# Side-chain requirements of a helical minibinder for EspC

The surface covered by the binder was a largely helical face of the excreted virulence factor EspC (type VII ESX diderm) from Actinoalloteichus. It combined nonpolar and aromatic side chains with an adjoining loop and several charged groups. A 77-residue minibinder lay across it, using its N-terminal loop, its first two helices and the loop between them.

Target sequence: MDYHVVPDALRENVRQLHYVADSWADAKAELSNQHMEQNDLGYLGVKQNIPDIYNTALNTVLDRLQSGFEALNNAAESLKNVADDYESRDAEFYTELGYIDDEMNR

Starting binder sequence: MKLSKEELFRRFGILAETAKALRKAFGDDEMDEAEDDILKLGEILIEEDEDEDDDDEGDRRAFKEAIEELKRLRKSS

Every structure and outcome described here was computed, and none was measured. Each variant was built from, and compared with, the best design so far, termed the incumbent.

## 1. K20V, I46F and E57A

Binder residues K20, I46 and E57, one in each helix, had no steady contact with the target. With K20V, I46F and E57A, predicted affinity increased, and this variant became the incumbent. The new side chains also stayed off the target, so contacts did not explain the gain.

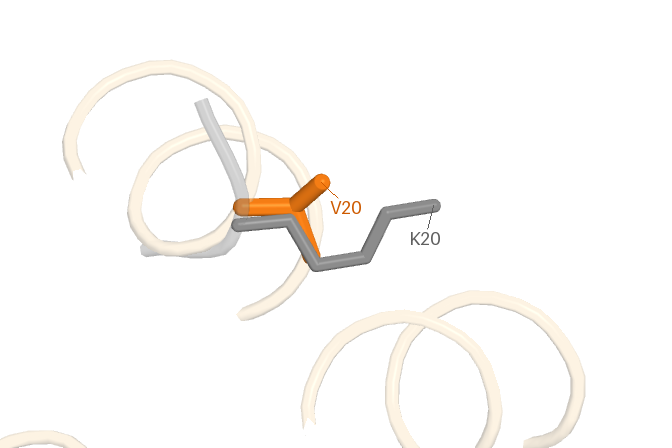
K20V, with no target residue near enough to draw; close-ups show old side chains in gray, new ones in orange and target residues in blue. Each close-up shows one of several predicted models, with close polar atoms joined by dashes; the description keeps to bonds found in a majority of the models.

## 2. L3M, F12I and E30A

L3M altered a binder leucine that lay against target M36 and D40 and formed a backbone hydrogen bond with the latter. F12I replaced a ring touching target M36 and Y54, and E30A shortened a side chain beside target R64.

Predicted affinity was essentially unchanged, and the incumbent stayed. Binder M3 kept the leucine's contacts and added target L41, I12 retained both partners, and A30 only grazed target R64. Nonpolar replacements apparently sufficed at positions 3 and 12.

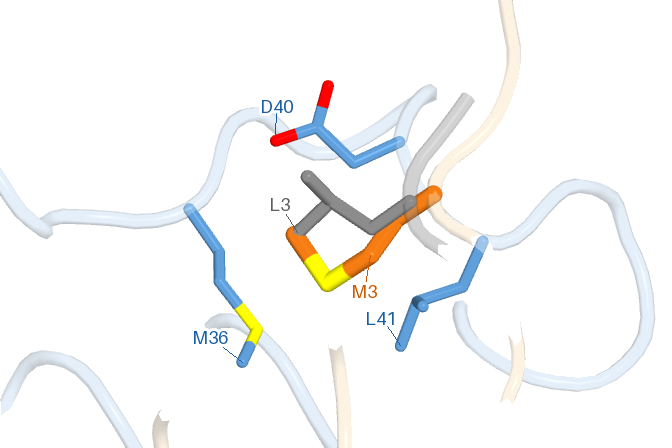
L3M with target M36, D40 and L41.

## 3. K2E, R11L and L41N

Before K2E, R11L and L41N, binder K2 brushed target residues 39–42. Binder R11 hydrogen-bonded to the backbone of target Q34 and rested on Q34 and Y54, while binder L41 met target I50, I53 and Y54.

The combination was computed to be highly unfavorable and was discarded. No reliable binding arrangement emerged. Losing the arginine's hydrogen bond, placing an amide on a hydrophobic patch and bringing a negative charge near target D40 were all plausible causes.

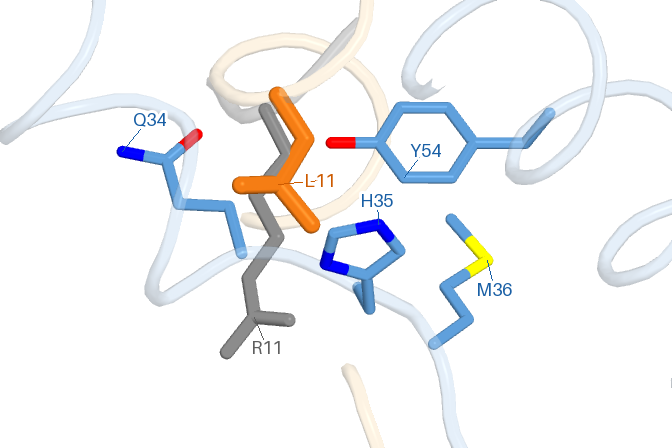
R11L with target Q34, H35, M36 and Y54.

## 4. R11Q, F26Q and D28Q

R11Q, F26Q and D28Q placed glutamine at three binder sites: the arginine bonded to target Q34, a phenylalanine against target W24, R64 and G68, and an aspartate salt-bridged to target R64.

Predicted affinity decreased, so none was retained. Binder Q11 scarcely reached the target, Q26 kept only target W24, and Q28 exchanged the salt bridge for a hydrogen bond. Binder L41 also lost target I50. Glutamine probably lacked the reach, nonpolar surface and charge that these sites respectively used.

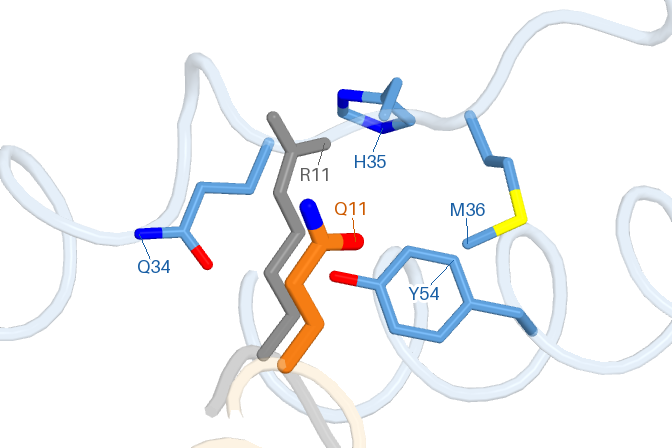
R11Q with target Q34, H35, M36 and Y54.

## 5. R11F, I14M and A34S

R11F accompanied I14M, at a binder residue touching target L31, and A34S, at one facing target A57 and T60. These substitutions were expected to hurt binding severely and were dropped.

Binder M14 additionally reached target E30, and S34 gained a hydrogen bond to target T60. Binder F11 lay on target Q34, M36 and Y54 but could not supply the arginine's hydrogen bond, and binder L41 again lost target I50. The added contacts apparently did not compensate.

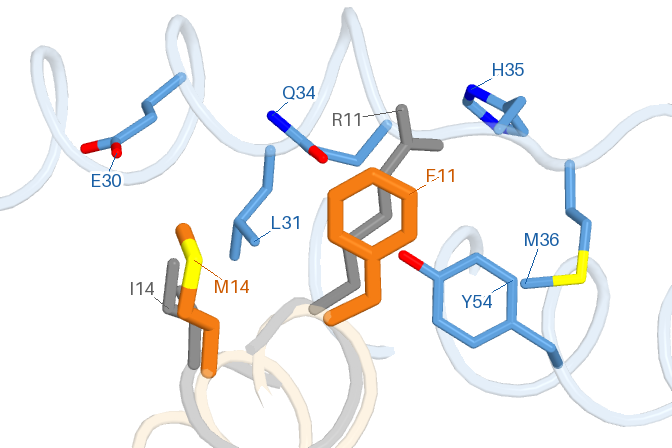
R11F and I14M with target E30, L31, Q34, M36 and Y54.

## 6. R10K, F12I and E30A

F12I and E30A recurred, now with R10K at a binder arginine that skimmed target E30 and Q34. The computed effect was negligible, leaving the incumbent in place.

Binder K10 made no steady contact, while I12 again held target M36 and Y54. Elsewhere, binder I14 lost target L31, L3 gained target L41, and R11 gained a hydrogen bond to the target H35 backbone. Neither the ring at position 12 nor the glutamate at position 30 seemed essential.

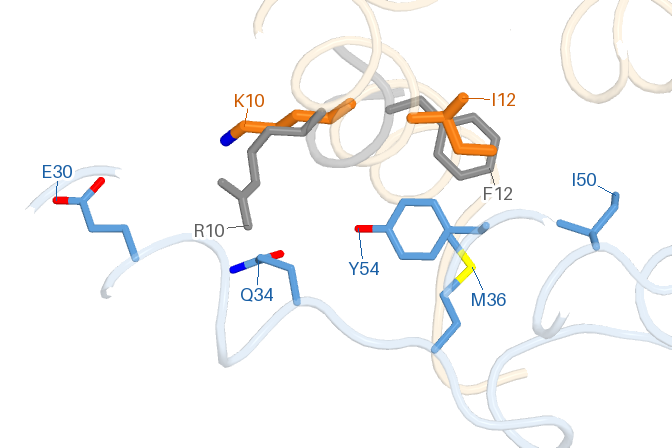
F12I and R10K with target E30, Q34, M36, I50 and Y54.

## 7. R10Q, L15K and K40E

R10Q changed the same peripheral arginine, and K40E reversed a binder charge beside target I53. L15K replaced a leucine seated among target Y54, A57, L58 and V61.

Predicted affinity fell sharply, and the variant was rejected. Its placement on the target was uncertain. The likeliest cause was the lysine at position 15, since burying a charge among hydrophobic groups is costly, although it was not tested alone.

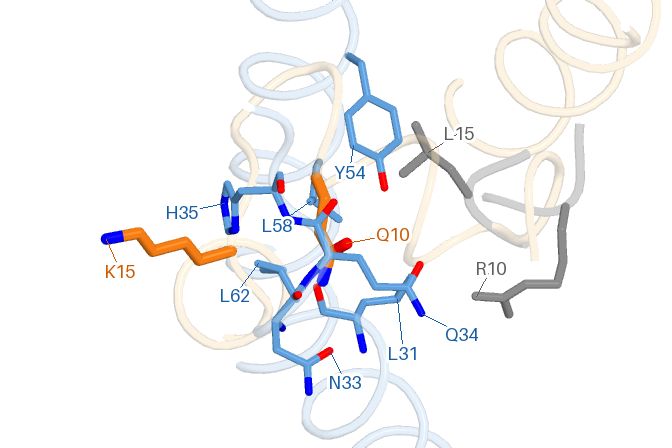
L15K and R10Q, laid onto the earlier design's pose, with target L31, Q34, Y54 and L58.

## 8. F12M, L15F and A21S

F12M and L15F altered the two binder residues sharing target Y54 with R11 in the first helix, while A21S changed an alanine at the fringe of target W24. Together they were computed to be unfavorable and were not kept.

Binder F15 preserved the leucine's partners and S21 hydrogen-bonded to target W24. Binder I14 and D37 gained contacts too, but L3, L8 and M12 all lost target M36, and R11 lost target Y54. The larger residue at position 15 may have displaced the helix.

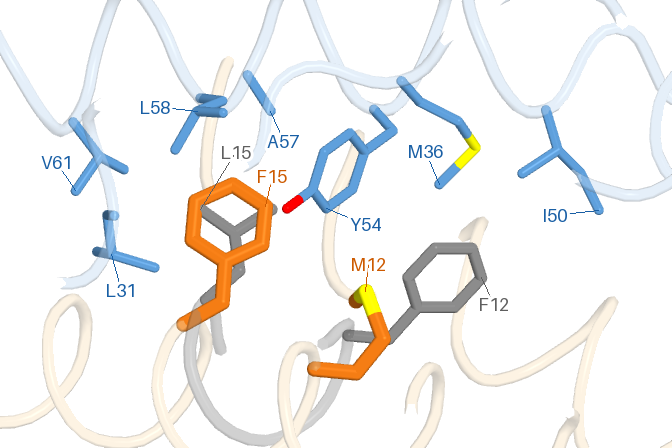
L15F and F12M with target M36, Y54, A57, L58 and V61.

## 9. L3F, L22P and A34P

L3F enlarged the binder residue beside target M36 and D40. L22P replaced a leucine contacting target W24, V61, R64 and L65, and A34P the alanine over target A57 and T60.

A large decrease in predicted affinity ruled the variant out. Binder F3 kept the existing contacts, but P22 retained only target W24, and P34 shifted toward target V61 and R64. Binder R11, I14 and F26 lost packing, despite a new salt bridge from binder E35 to target R64. Proline lacks a backbone amide hydrogen and probably distorted both helices.

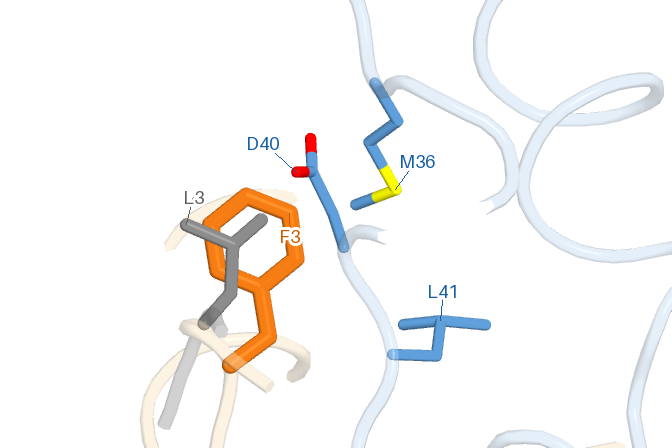
L3F with target M36, D40 and L41.

## 10. L3N, L8F and L15W

L3N, L8F and L15W replaced three binder leucines. The first two shared target M36, with L8 also touching target L41, and the third occupied the site around target Y54 and V61.

The set was expected to hurt binding greatly and was abandoned. No dependable pose was obtained. The aromatic rings may have crowded sites suited to leucine, while asparagine offered little nonpolar surface.

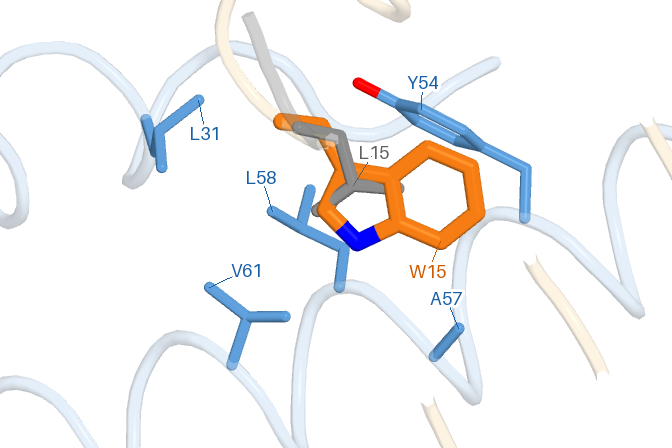
L15W with target L31, Y54, A57, L58 and V61.

## 11. K2N, L3V and F12Y

K2N and L3V altered the binder segment running along target residues 36–42, and F12Y added a hydroxyl to the ring against target M36 and Y54. Predicted affinity decreased, and the incumbent remained.

Binder N2 stayed marginal and Y12 kept both partners. Binder V3 retained the backbone hydrogen bond but traded target M36 for target L41, and binder L41 lost target I50. Valine may have been too short, or the hydroxyl poorly accommodated.

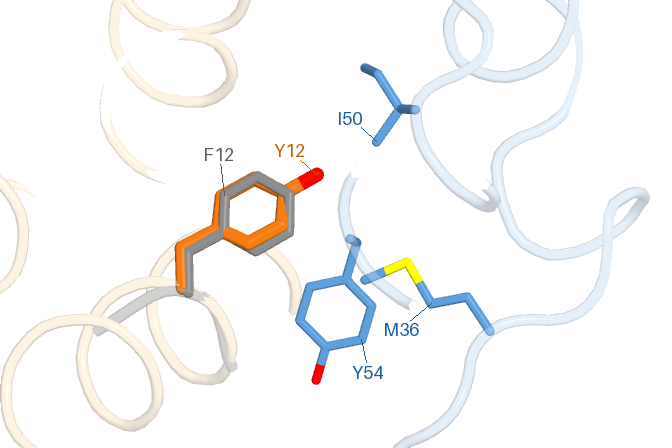
F12Y with target M36, I50 and Y54.

## 12. D28L, E30R and L41M

D28L and E30R removed two binder acids next to target R64, and L41M changed the leucine on target I50, I53 and Y54. This variant was computed to be strongly unfavorable and was set aside.

The salt bridge vanished, and binder R30, although hydrogen-bonded to target R64 through the backbone, brought like charges together. Binder M41 missed target I50, and L15 lost target A57. Repulsion and poorer packing probably both contributed.

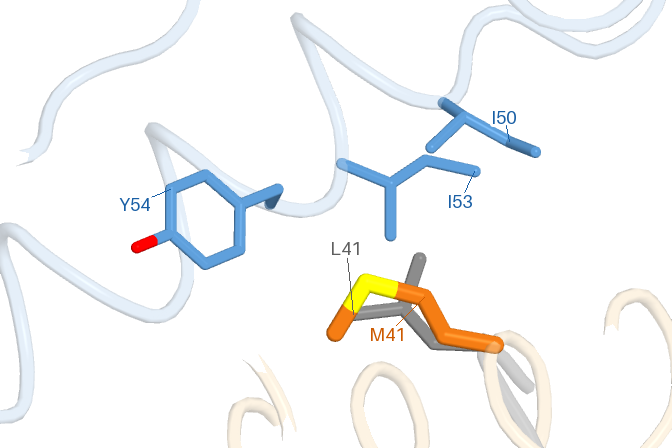
L41M with target I50, I53 and Y54.

## 13. M31F, I38L and L41I

M31F, I38L and L41I all lay in the binder's second helix, where the original residues respectively touched target R64, grazed target A57 and covered the target I50 patch. They were expected to hurt binding and were not adopted.

Binder F31 added target T60 and L38 remained peripheral, but E30 lost target R64 and I41 lost target I50. Isoleucine branches nearer the backbone than leucine, which may have limited its reach.

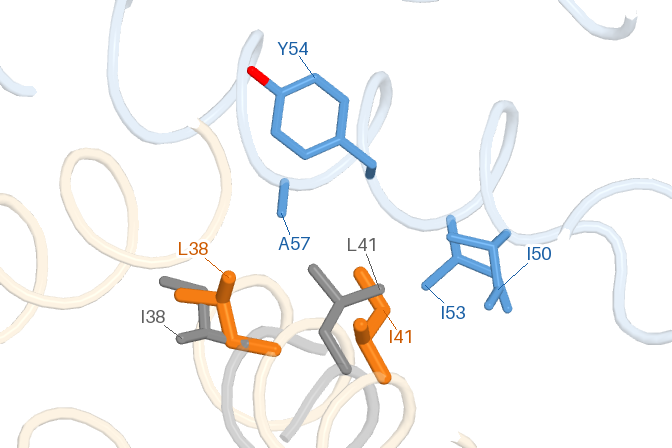
L41I and I38L with target I50, I53, Y54 and A57.

## 14. F12Y, T18V and L41I

F12Y and L41I were combined with T18V, which replaced a binder threonine against target L31, V61 and L65. Predicted affinity dropped steeply, and the incumbent was retained.

Binder Y12 and V18 kept their partners, but I41 again missed target I50, R11 lost target Y54 and L15 lost target A57. Both repeated substitutions had appeared in unfavorable variants, so valine could not be singled out.

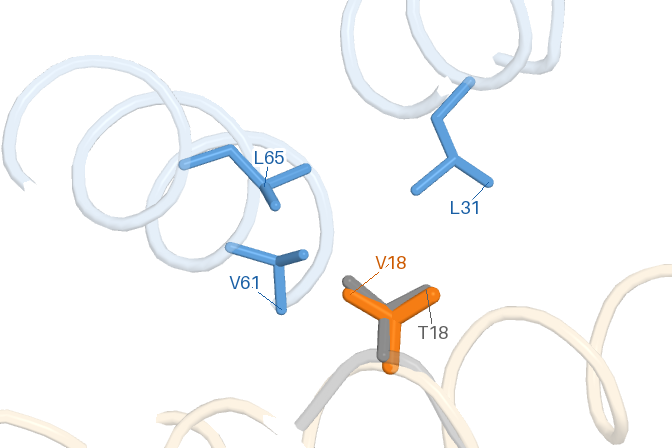
T18V with target L31, V61 and L65.

## 15. M1S, K2L and F26L

M1S and K2L changed binder residues that only brushed target D40 and its neighbors, while F26L replaced the ring on target W24, R64 and G68. The combination was computed to be favorable and became the incumbent.

Binder S1 remained marginal, but L2 now settled against target L41 and G42. Binder L26 gave up target G68 while keeping both W24 and, unlike glutamine, R64. The added hydrophobic contact at position 2 was a plausible, though not isolated, source of the gain.

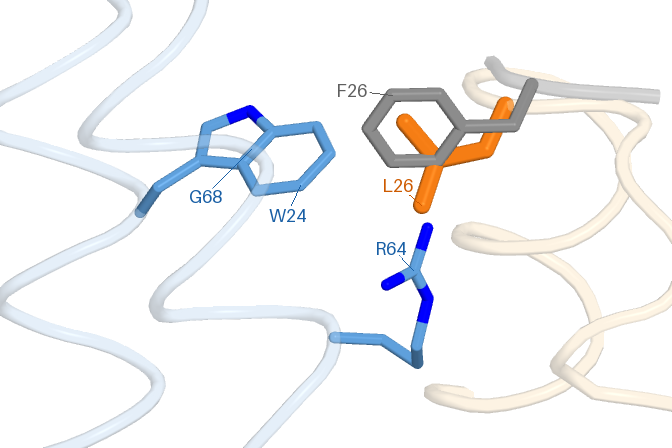
F26L with target W24, R64 and G68.

## 16. D37N, D59S and K75E

D37N neutralized a binder aspartate against target I53, while D59S and K75E altered third-helix residues without steady target contacts. Predicted affinity hardly moved, and the incumbent stood. Binder N37 still touched target I53, suggesting that this contact needed no charge, and the other two stayed off the target.

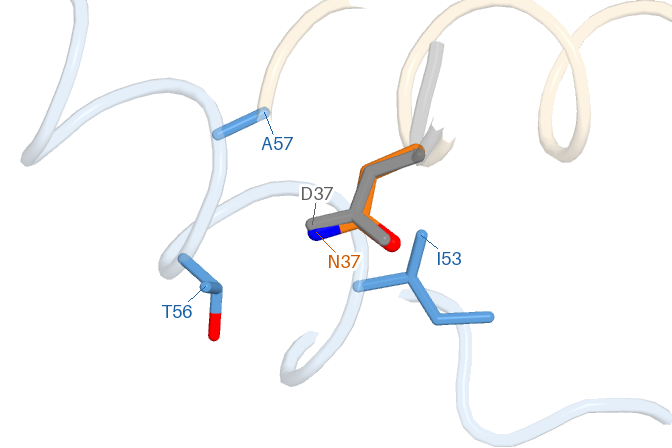
D37N with target I53, T56 and A57.

## The preferred design and the target's requirements

Variant 15 was the best design overall, carrying M1S, K2L, K20V, F26L, I46F and E57A. It had a confidently modelled interface and higher predicted affinity than the starting binder.

Final binder sequence: SLLSKEELFRRFGILAETAVALRKALGDDEMDEAEDDILKLGEILFEEDEDEDDDDAGDRRAFKEAIEELKRLRKSS

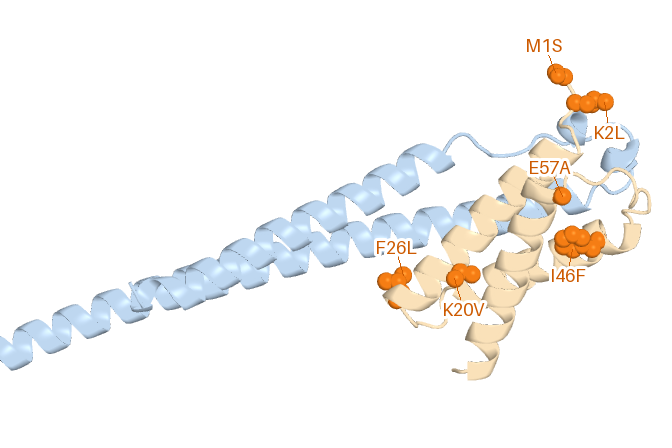
The final complex, with the target in pale blue, the binder in pale orange and side chains differing from the start as orange spheres.

Because substitutions came in groups, individual preferences remained inferences. The predictions favored a hydrophobic core of binder leucines: L15 on target Y54, A57, L58 and V61, L22 on target W24, V61 and L65, and L41 on target I50, I53 and Y54. They also favored nonpolar residues at binder positions 2, 3 and 8 along target residues 36–42, phenylalanine or isoleucine at position 12, and leucine at position 26. Two polar anchors flanked this core, binder R11 at the target Q34 backbone and binder D28 at target R64.

Binder positions 10, 30 and 37 tolerated lysine, alanine and asparagine, respectively. The predictions argued against charge or aromatic bulk at position 15, tyrosine at position 12, proline in the interface helices, positive charge beside target R64, and every tested replacement of binder R11, D28 or L41.